Student: The target is a hemerythrin-like domain-containing protein from Pseudomonadota.

Target sequence: MFGFFKKKKREQPVEPEDEASAGIRYNPELVGRLKSDHQELLVIYRAIETHFARGDLAGTVARLNDFRYLLQDHLLTENVRFYLYLGQQFAHDQTNAELIRGFRQEMDAIGRVVLKFLDRYETMVDDPKIAASFLEDLGQIGAVLSRRIKKEEQTLYPLYMPRY

Starting binder: MKSTKEKIKEIEKLLKELKKKLKKRGDGPKTQSMKDKVEIAEDFYRYIKKNNDIDKSDLELIKDFLEIQLKKA

The predicted pose of the binder on its target:
């Protein structure tokens, strides 16, 4: 029905601008989508646990790949539409701008840690000996992600507001 | 180690290739979802072309994202 969650064009104000000079625009549905991504990531995380507990290593690896794809998609959307937007919003507020940059960097670092974890266990079907460390590593990944999701949803996402 | 300019050129090439593939696909929820993600990547690409403050991890993230989308397309 509606494929425009870019700012909908109506009788425009007097000043139409290049999108490049206007920067990242506000998207009123963004936070809802980011929260939905978080819920889906947690569902996949639990599926990883379930498949591993059943001894289904092929199913485990398939769910790890699902997790990788959604996480990368989520991080791109969040970095571009949420964090860059907030950076623009707080350009004249040095303290909040540094805080937002720090959170974005922490989320990117989590992404790299998760990707390294996924790379390590990609061949678990062919090398079951590496599975001995899997539950401990998975637990650490889950704990870090859960803490970041809470901080984003409770502290950072409420800062996302239209400029006027 | 590839330079920032070389990474940006790789991203541009991946974006062009993905857009070409998406033009050949029929409309549908999966195709529209991929187009929305390409739009996000394009917004980022335009942002980095205009600004000098580029985080190398952002370049890797968008490159990895685009490579995955090309496999899906």
């Amino acid at each position: 029905m509606f494929g425009f969650f870019k700012k909908k064009k109506r009788e425009q104000p007097v000043e139409p601008e290049d999108e490049a000079s206007a920067g990242i625009r506000y998207n009123p549905e963004l936070v809802g989508r980011l929260k939905s991504d978080h819920q889906e990531l947690l569902v996949i995380y639990r599926a990883i646990e379930t498949h591993f507990a059943r001894g289904d290593l092929a199913g485990t690896v398939a769910r790890l790949n699902d997790f990788r794809y959604l996480l990368q998609d989520h991080l791109l959307t969040e970095n571009v539409r949420f964090y860059l937007y907030l950076g623009q919003q707080f350009a004249h507020d040095q303290t909040n701008a540094e805080l937002i940059r720090g959170f974005r960097q922490e989320m990117d670092a989590i992404g790299r840690v998760v990707l390294k974890f996924l790379d390590r266990y990609e061949t678990m079907v062919d090398d079951p000996k590496i599975a001995a460390s899997f539950l401990e590593d998975l637990g650490q990944i889950g704990a870090v992600l859960s803490r970041r999701i809470k901080k984003e949803e409770q502290t950072l996402y409420p800062l996302y507001m239209p400029r006027y | 180690m590839k330079s920032t300019k070389e990474k940006i050129k790789e991203i541009e090439k991946l974006l062009k290739e993905l857009k070409k593939k998406l033009k050949k696909r029929g409309d549908g929820p999966k195709t529209q979802s991929m187009k929305d993600k390409v739009e996000i990547a394009e917004d980022f690409y335009r942002y980095i072309k205009k600004n000098n403050d580029i985080d190398k991890s952002d370049l890797e993230l968008i490159k990895d994202f685009l490579e995955i989308q090309l496999k899906k397309a």

All structures and binding outcomes here are computed predictions, not measurements.

What does Lys37Tyr + Lys50Phe + Asp58Trp + Ile62Trp do to the starting binder, our first template?

Tutor: The model finds it less likely to bind and cannot place it reliably. In the template, Lys37 and Asp58 form salt bridges with target Asp73 and Arg104. Aromatic rings cannot replace those charge pairs, which may explain the decline.

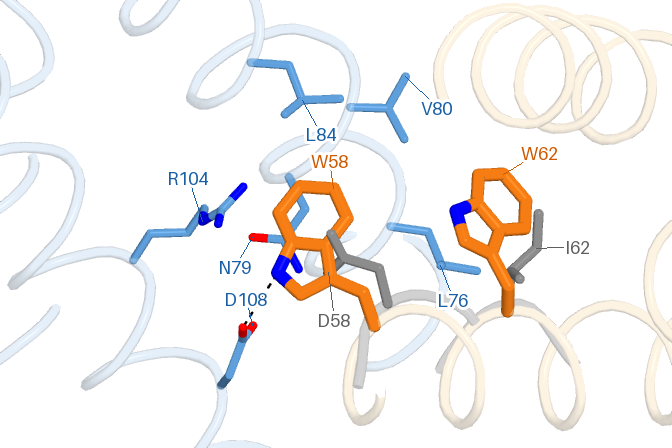
Asp58Trp + Ile62Trp near target Leu76, Asn79 and Arg104, with old side chains gray, new ones orange and target residues blue. The close-ups each come from a single predicted structure, whose polar contacts are dashed; a bond that most other predictions lack is treated as absent in the text.

Student: And Lys37Tyr + Glu39Asp + Tyr47Phe?

Tutor: This too is less likely to bind, by the model, with no dependable pose. Phe47 retains the ring that meets target Leu84, but position 37 again loses its charge. The substitutions' separate effects are unknown.

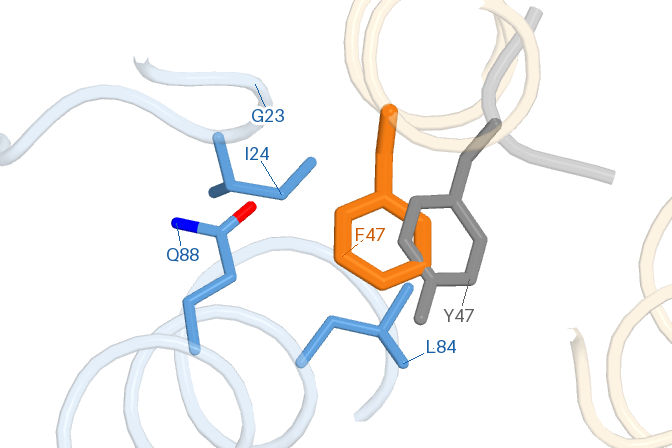
Tyr47Phe beside target Ile24, Leu84 and Gln88.

Student: What about Lys37Arg + Arg46Tyr + Tyr47Val + Ser57Asp?

Tutor: Predicted binding becomes less likely, and the placement is uncertain. Arginine preserves the charge, but Val47 may fall short of target Leu84, and Asp57 could put a negative charge near target Asp108.

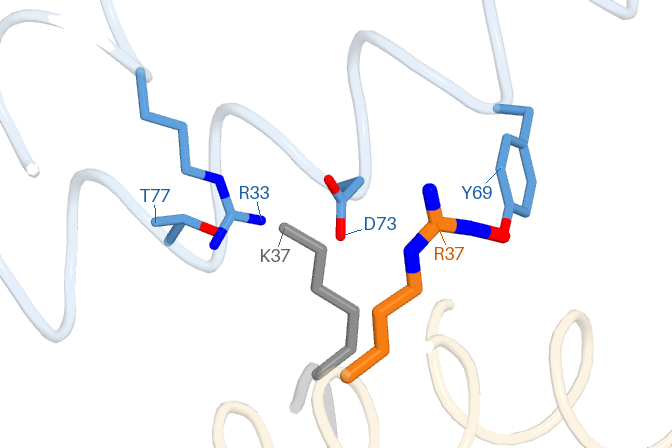
Lys37Arg with target Tyr69, Asp73 and Thr77.

Student: Ile40Thr + Phe44Lys + Tyr47Phe + Phe65Glu?

Tutor: The model rates it less likely to bind, without settling on a pose. The template's Phe44 covers target Val80 and Leu84, while Phe65 lies against target Asp73 and Leu76. Charges probably suit these largely nonpolar sites poorly.

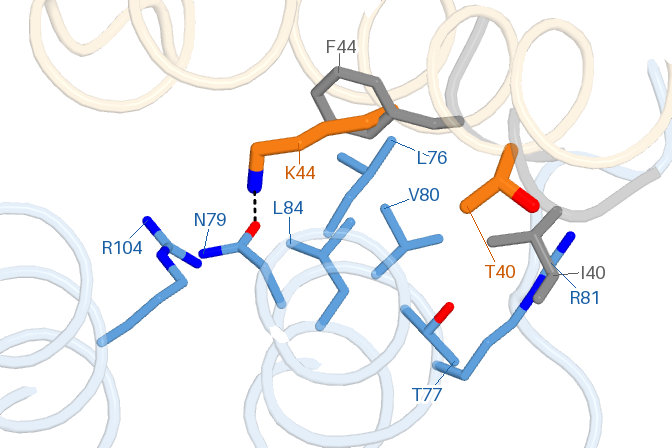
Ile40Thr + Phe44Lys near target Leu76, Val80, Arg81 and Leu84.

Student: How does Ile40Glu + Phe44Val + Leu61Ile + Phe65Asn fare?

Tutor: It is less likely to bind, and the model offers no trustworthy complex. Ile40 nestles among target Leu76, Thr77, Val80 and Arg81. Charging that position while removing both phenylalanine rings plausibly strips away much of the hydrophobic contact.

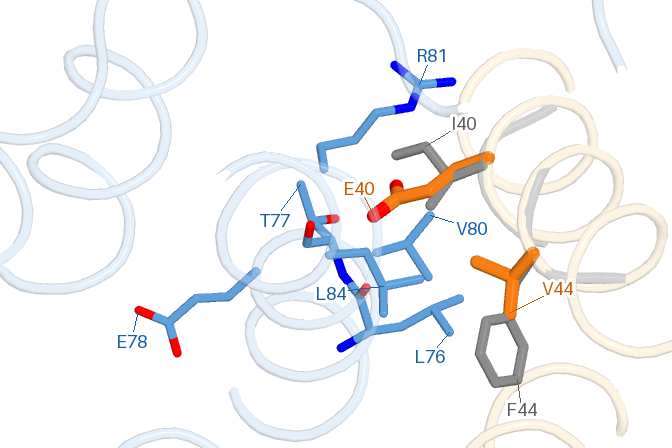
Ile40Glu + Phe44Val laid onto the template's pose, near target Leu76, Val80 and Leu84.

Student: Ile40Trp + Asp43Leu + Phe44Met?

Tutor: Binding is predicted to be less likely, with the pose unresolved. Leucine cannot make Asp43's salt bridge to target Arg81, and tryptophan may crowd Ile40's site.

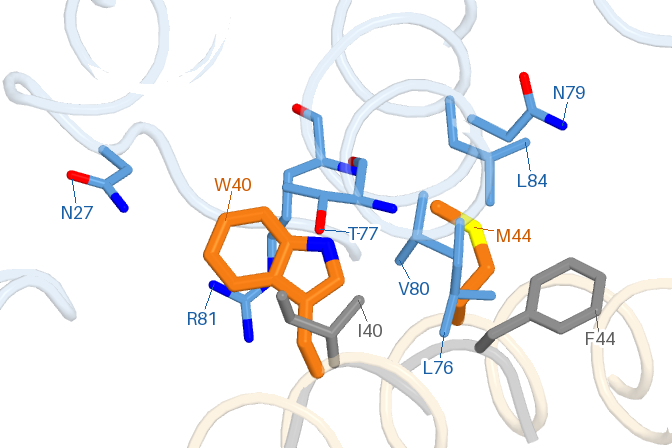
Ile40Trp + Phe44Met overlaid on the template's pose, near target Val80, Arg81 and Leu84.

Student: What happens with Lys37Tyr + Ala41Gly + Asp58Gly + Lys72Leu?

Tutor: By the model, it is less likely to bind and has no clear position. Glycine cannot supply Asp58's bonds to target Asn79 and Arg104, and the new glycines may also loosen the binder's helices.

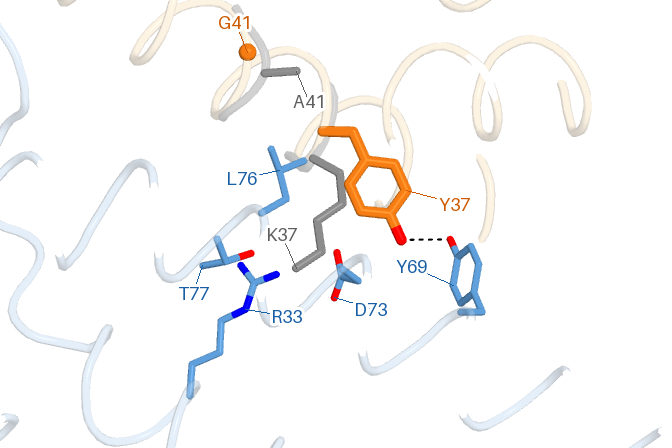
Lys37Tyr + Ala41Gly near target Tyr69, Asp73 and Leu76.

Student: And Ile40Phe + Lys50Tyr + Phe65Asn?

Tutor: It comes out less likely to bind, with no reliable modelled pose. Phe40 may be too bulky for its site, while polar Asn65 would be a poor partner for target Leu76.

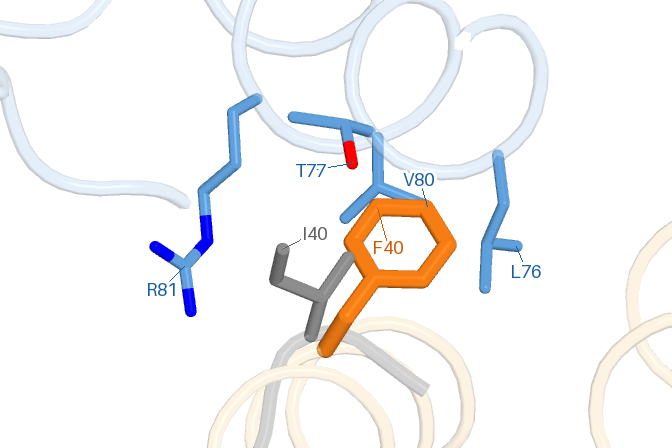
Ile40Phe laid onto the template's pose, among target Leu76, Thr77, Val80 and Arg81.

Student: Phe44Ile + Tyr47Glu + Ile68Val?

Tutor: The prediction is less likely to bind, with an uncertain arrangement. Both rings that touch target Leu84 are gone, and one gives way to a charge, probably leaving that patch poorly covered.

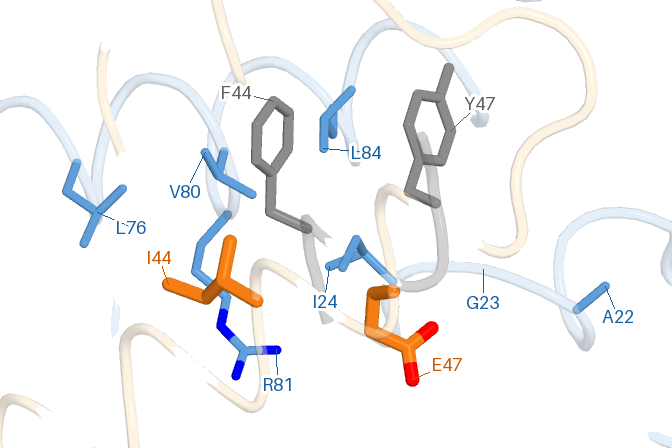
Phe44Ile + Tyr47Glu near target Ile24, Val80 and Leu84.

Student: What about Lys37Arg + Glu39Pro + Tyr47Gln + Ser57Asn?

Tutor: The model judges it less likely to bind and cannot position it firmly. Replacing Glu39, which touches target Lys6, with proline may distort the binder's second helix. Gln47 also lacks a ring for target Leu84.

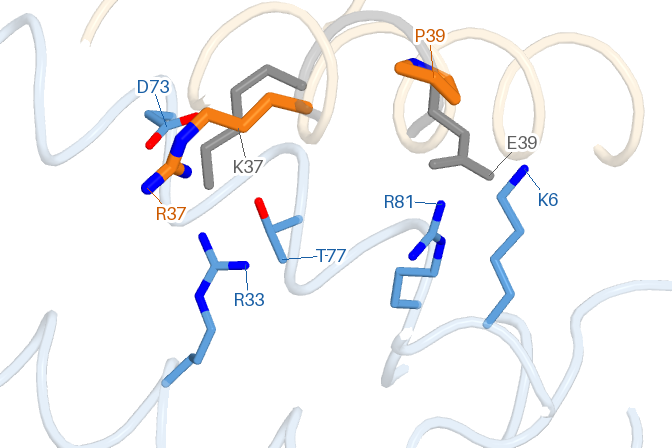
Lys37Arg + Glu39Pro overlaid on the template's pose, near target Lys6, Asp73 and Arg81.

Student: Ile40Val + Lys50His + Asp64Glu + Ile68Ser?

Tutor: This is about as likely to bind as the template, by the model, and is not carried forward. Val40, branched like isoleucine, keeps the contacts with target Leu76, Thr77, Val80 and Arg81. Ser68 loses touch with target Tyr69, suggesting that contact is dispensable.

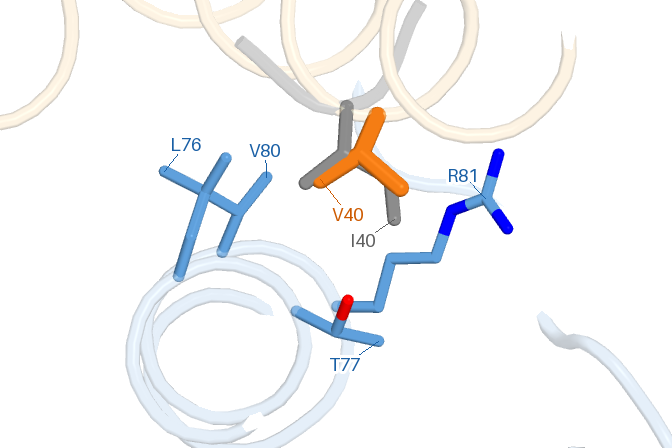
Ile40Val among target Leu76, Thr77, Val80 and Arg81.

Student: And Lys37Arg + Lys50Gln + Leu61Ile + Ile62Val?

Tutor: The predicted likelihood of binding is essentially unchanged, so the template stays. Arg37 keeps the salt bridge to target Asp73, Ile61 meets target Leu75 and Leu76, and Val62 still touches the latter. Phe65 loses contact with target Asp73, but these similar side chains largely preserve the interface.

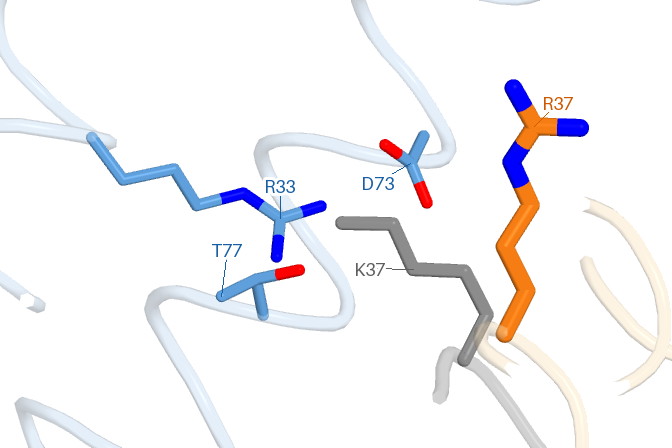
Lys37Arg beside target Arg33, Asp73 and Thr77.

Student: Ile40Glu + Ala41Leu + Lys50Leu + Asp53Glu?

Tutor: The model makes it less likely to bind, with no convincing pose. Glu40 again brings charge toward target Leu76 and Val80. Ala41 only grazes target Leu76, but leucine there might be too large.

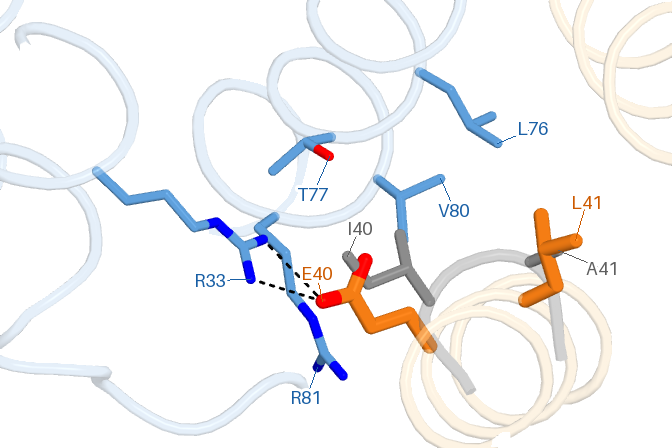
Ile40Glu + Ala41Leu near target Leu76, Val80 and Arg81.

Student: What does Ile40Thr + Lys56Glu + Lys72His do?

Tutor: It is more likely to bind, by the model, and becomes the template. Thr40 loses target Thr77 but keeps target Leu76, Val80 and Arg81, adding a hydrogen bond to the arginine. His72 rests against target Tyr69, while Glu56 makes no lasting contact. Lys37 trades its salt bridge for a hydrogen bond to target Tyr69.

No substitution can take sole credit, though Thr40's fit here suggests that its earlier showing reflected its companions.

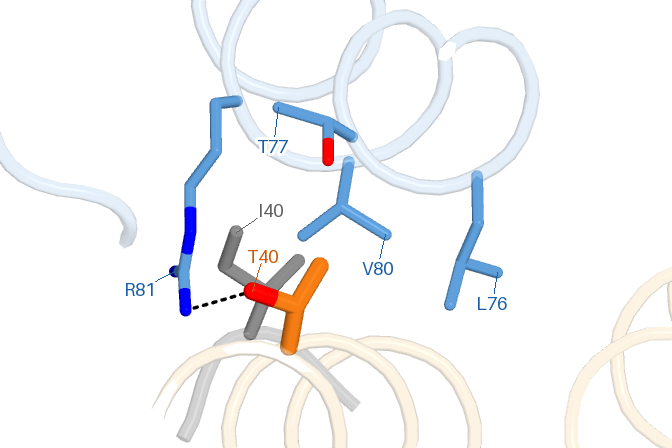
Ile40Thr among target Leu76, Thr77, Val80 and Arg81.

Student: On that template, what about Thr40Asn + Asp64Asn + Gln69Met + Lys71Arg?

Tutor: Binding is far less likely, according to the model, and the pose becomes unreliable. Asparagine lacks Thr40's methyl group for the nonpolar contacts, and methionine is a poor replacement for Gln69's hydrogen bond to target Tyr69. Either could contribute.

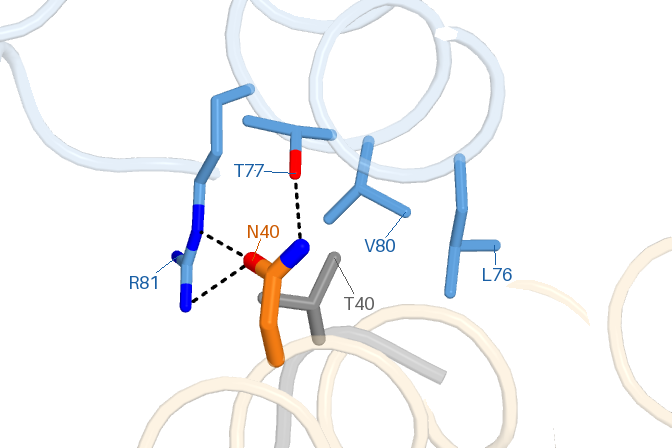
Thr40Asn near target Leu76, Val80 and Arg81.

Student: Phe44Tyr + Asn51His + Leu61Phe?

Tutor: The model finds this much less likely to bind and gives no firm placement. Phe44 now touches target Leu76, Val80 and Leu84, where an added hydroxyl might be buried without a partner. Leu61, against target Leu75, Leu76 and Asn79, also grows, so the cause is unclear.

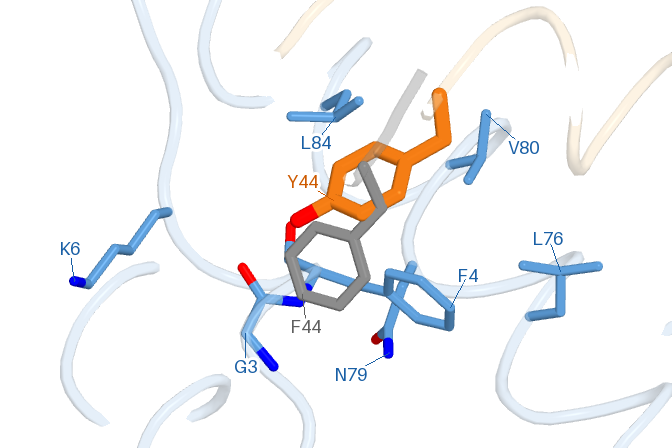
Phe44Tyr near target Leu76, Val80 and Leu84.

Student: And Glu39Asp + Thr40Ser + Asp64Asn?

Tutor: It is far less likely to bind, with no dependable predicted pose. Glu39 and Asp64 only brush the target, which points tentatively to Ser40. It keeps the hydroxyl but lacks the methyl that probably helps cover target Leu76 and Val80.

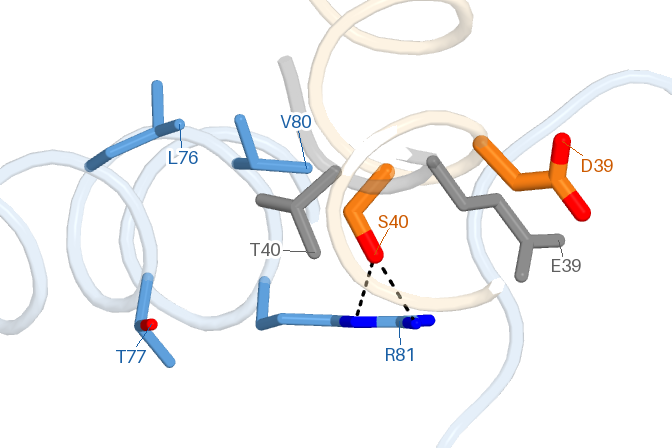
Thr40Ser + Glu39Asp with target Leu76, Val80 and Arg81.

Student: What about Lys37Glu + Lys50His + Leu61Phe + Phe65Val?

Tutor: By the model, it is far more likely to bind, and it becomes the template. The binder shifts. Phe61 keeps target Leu75 and Asn79, leaves Leu76 and reaches Asp108 and Arg112, while Val65 retains target Gln72 and Leu76. Shrinking position 65 may let the binder accommodate Phe61, which fared poorly in a design that kept Phe65.

His50 meets target Ala22, Tyr47 gains target Ile24 and Gln88, and Asp55 forms a salt bridge with target Arg101. Several contacts with target Tyr69 disappear. Glu37 sits near the like-charged target Asp73, so its contacts do not explain the gain.

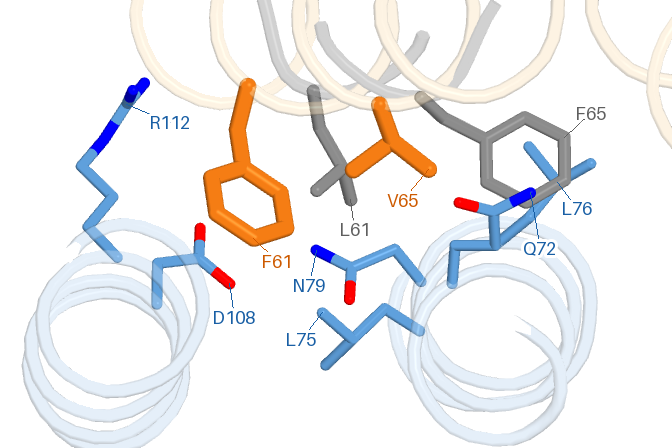
Leu61Phe + Phe65Val, with the old binder laid onto the new pose, near target Leu75, Leu76, Asn79 and Arg112.

Student: Which design is best overall?

Tutor: That last one, which the model places confidently and finds far more likely to bind than the start. It carries Lys37Glu + Ile40Thr + Lys50His + Lys56Glu + Leu61Phe + Phe65Val + Lys72His.

Final binder: MKSTKEKIKEIEKLLKELKKKLKKRGDGPKTQSMKDEVETAEDFYRYIKHNNDIDESDLEFIKDVLEIQLKHA

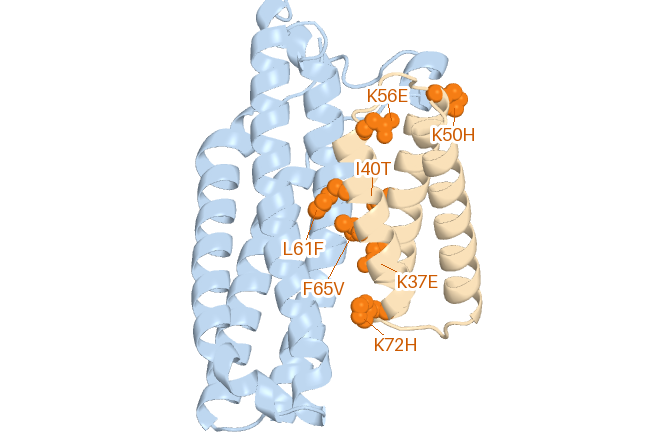
The whole final complex, with the target pale blue, the binder pale orange and side chains that differ from the start as orange spheres.

Student: What does this target want from a binder?

Tutor: The predictions favor nonpolar cover for target Leu75, Leu76, Val80 and Leu84. On the binder, that means a compact, branched residue at 40, preferably threonine with its hydrogen bond to target Arg81, and rings at Phe44 and Tyr47. It also means hydrophobic residues at 61, 62 and 65, with Phe61 paired with Val65.

Around these, the favored design matches charges: binder Asp43 with target Arg81, binder Asp55 and Asp58 with target Arg104, binder Asp64 with target Arg112, and binder Lys71 with target Asp119. Position 37 need not be positive.

The predictions disfavor bulky, charged or methyl-free polar residues at 40, replacing Phe44, Tyr47 or Asp58, polar residues at 65, and glycine or proline within the helices. Since the substitutions always come in groups, each preference remains an inference.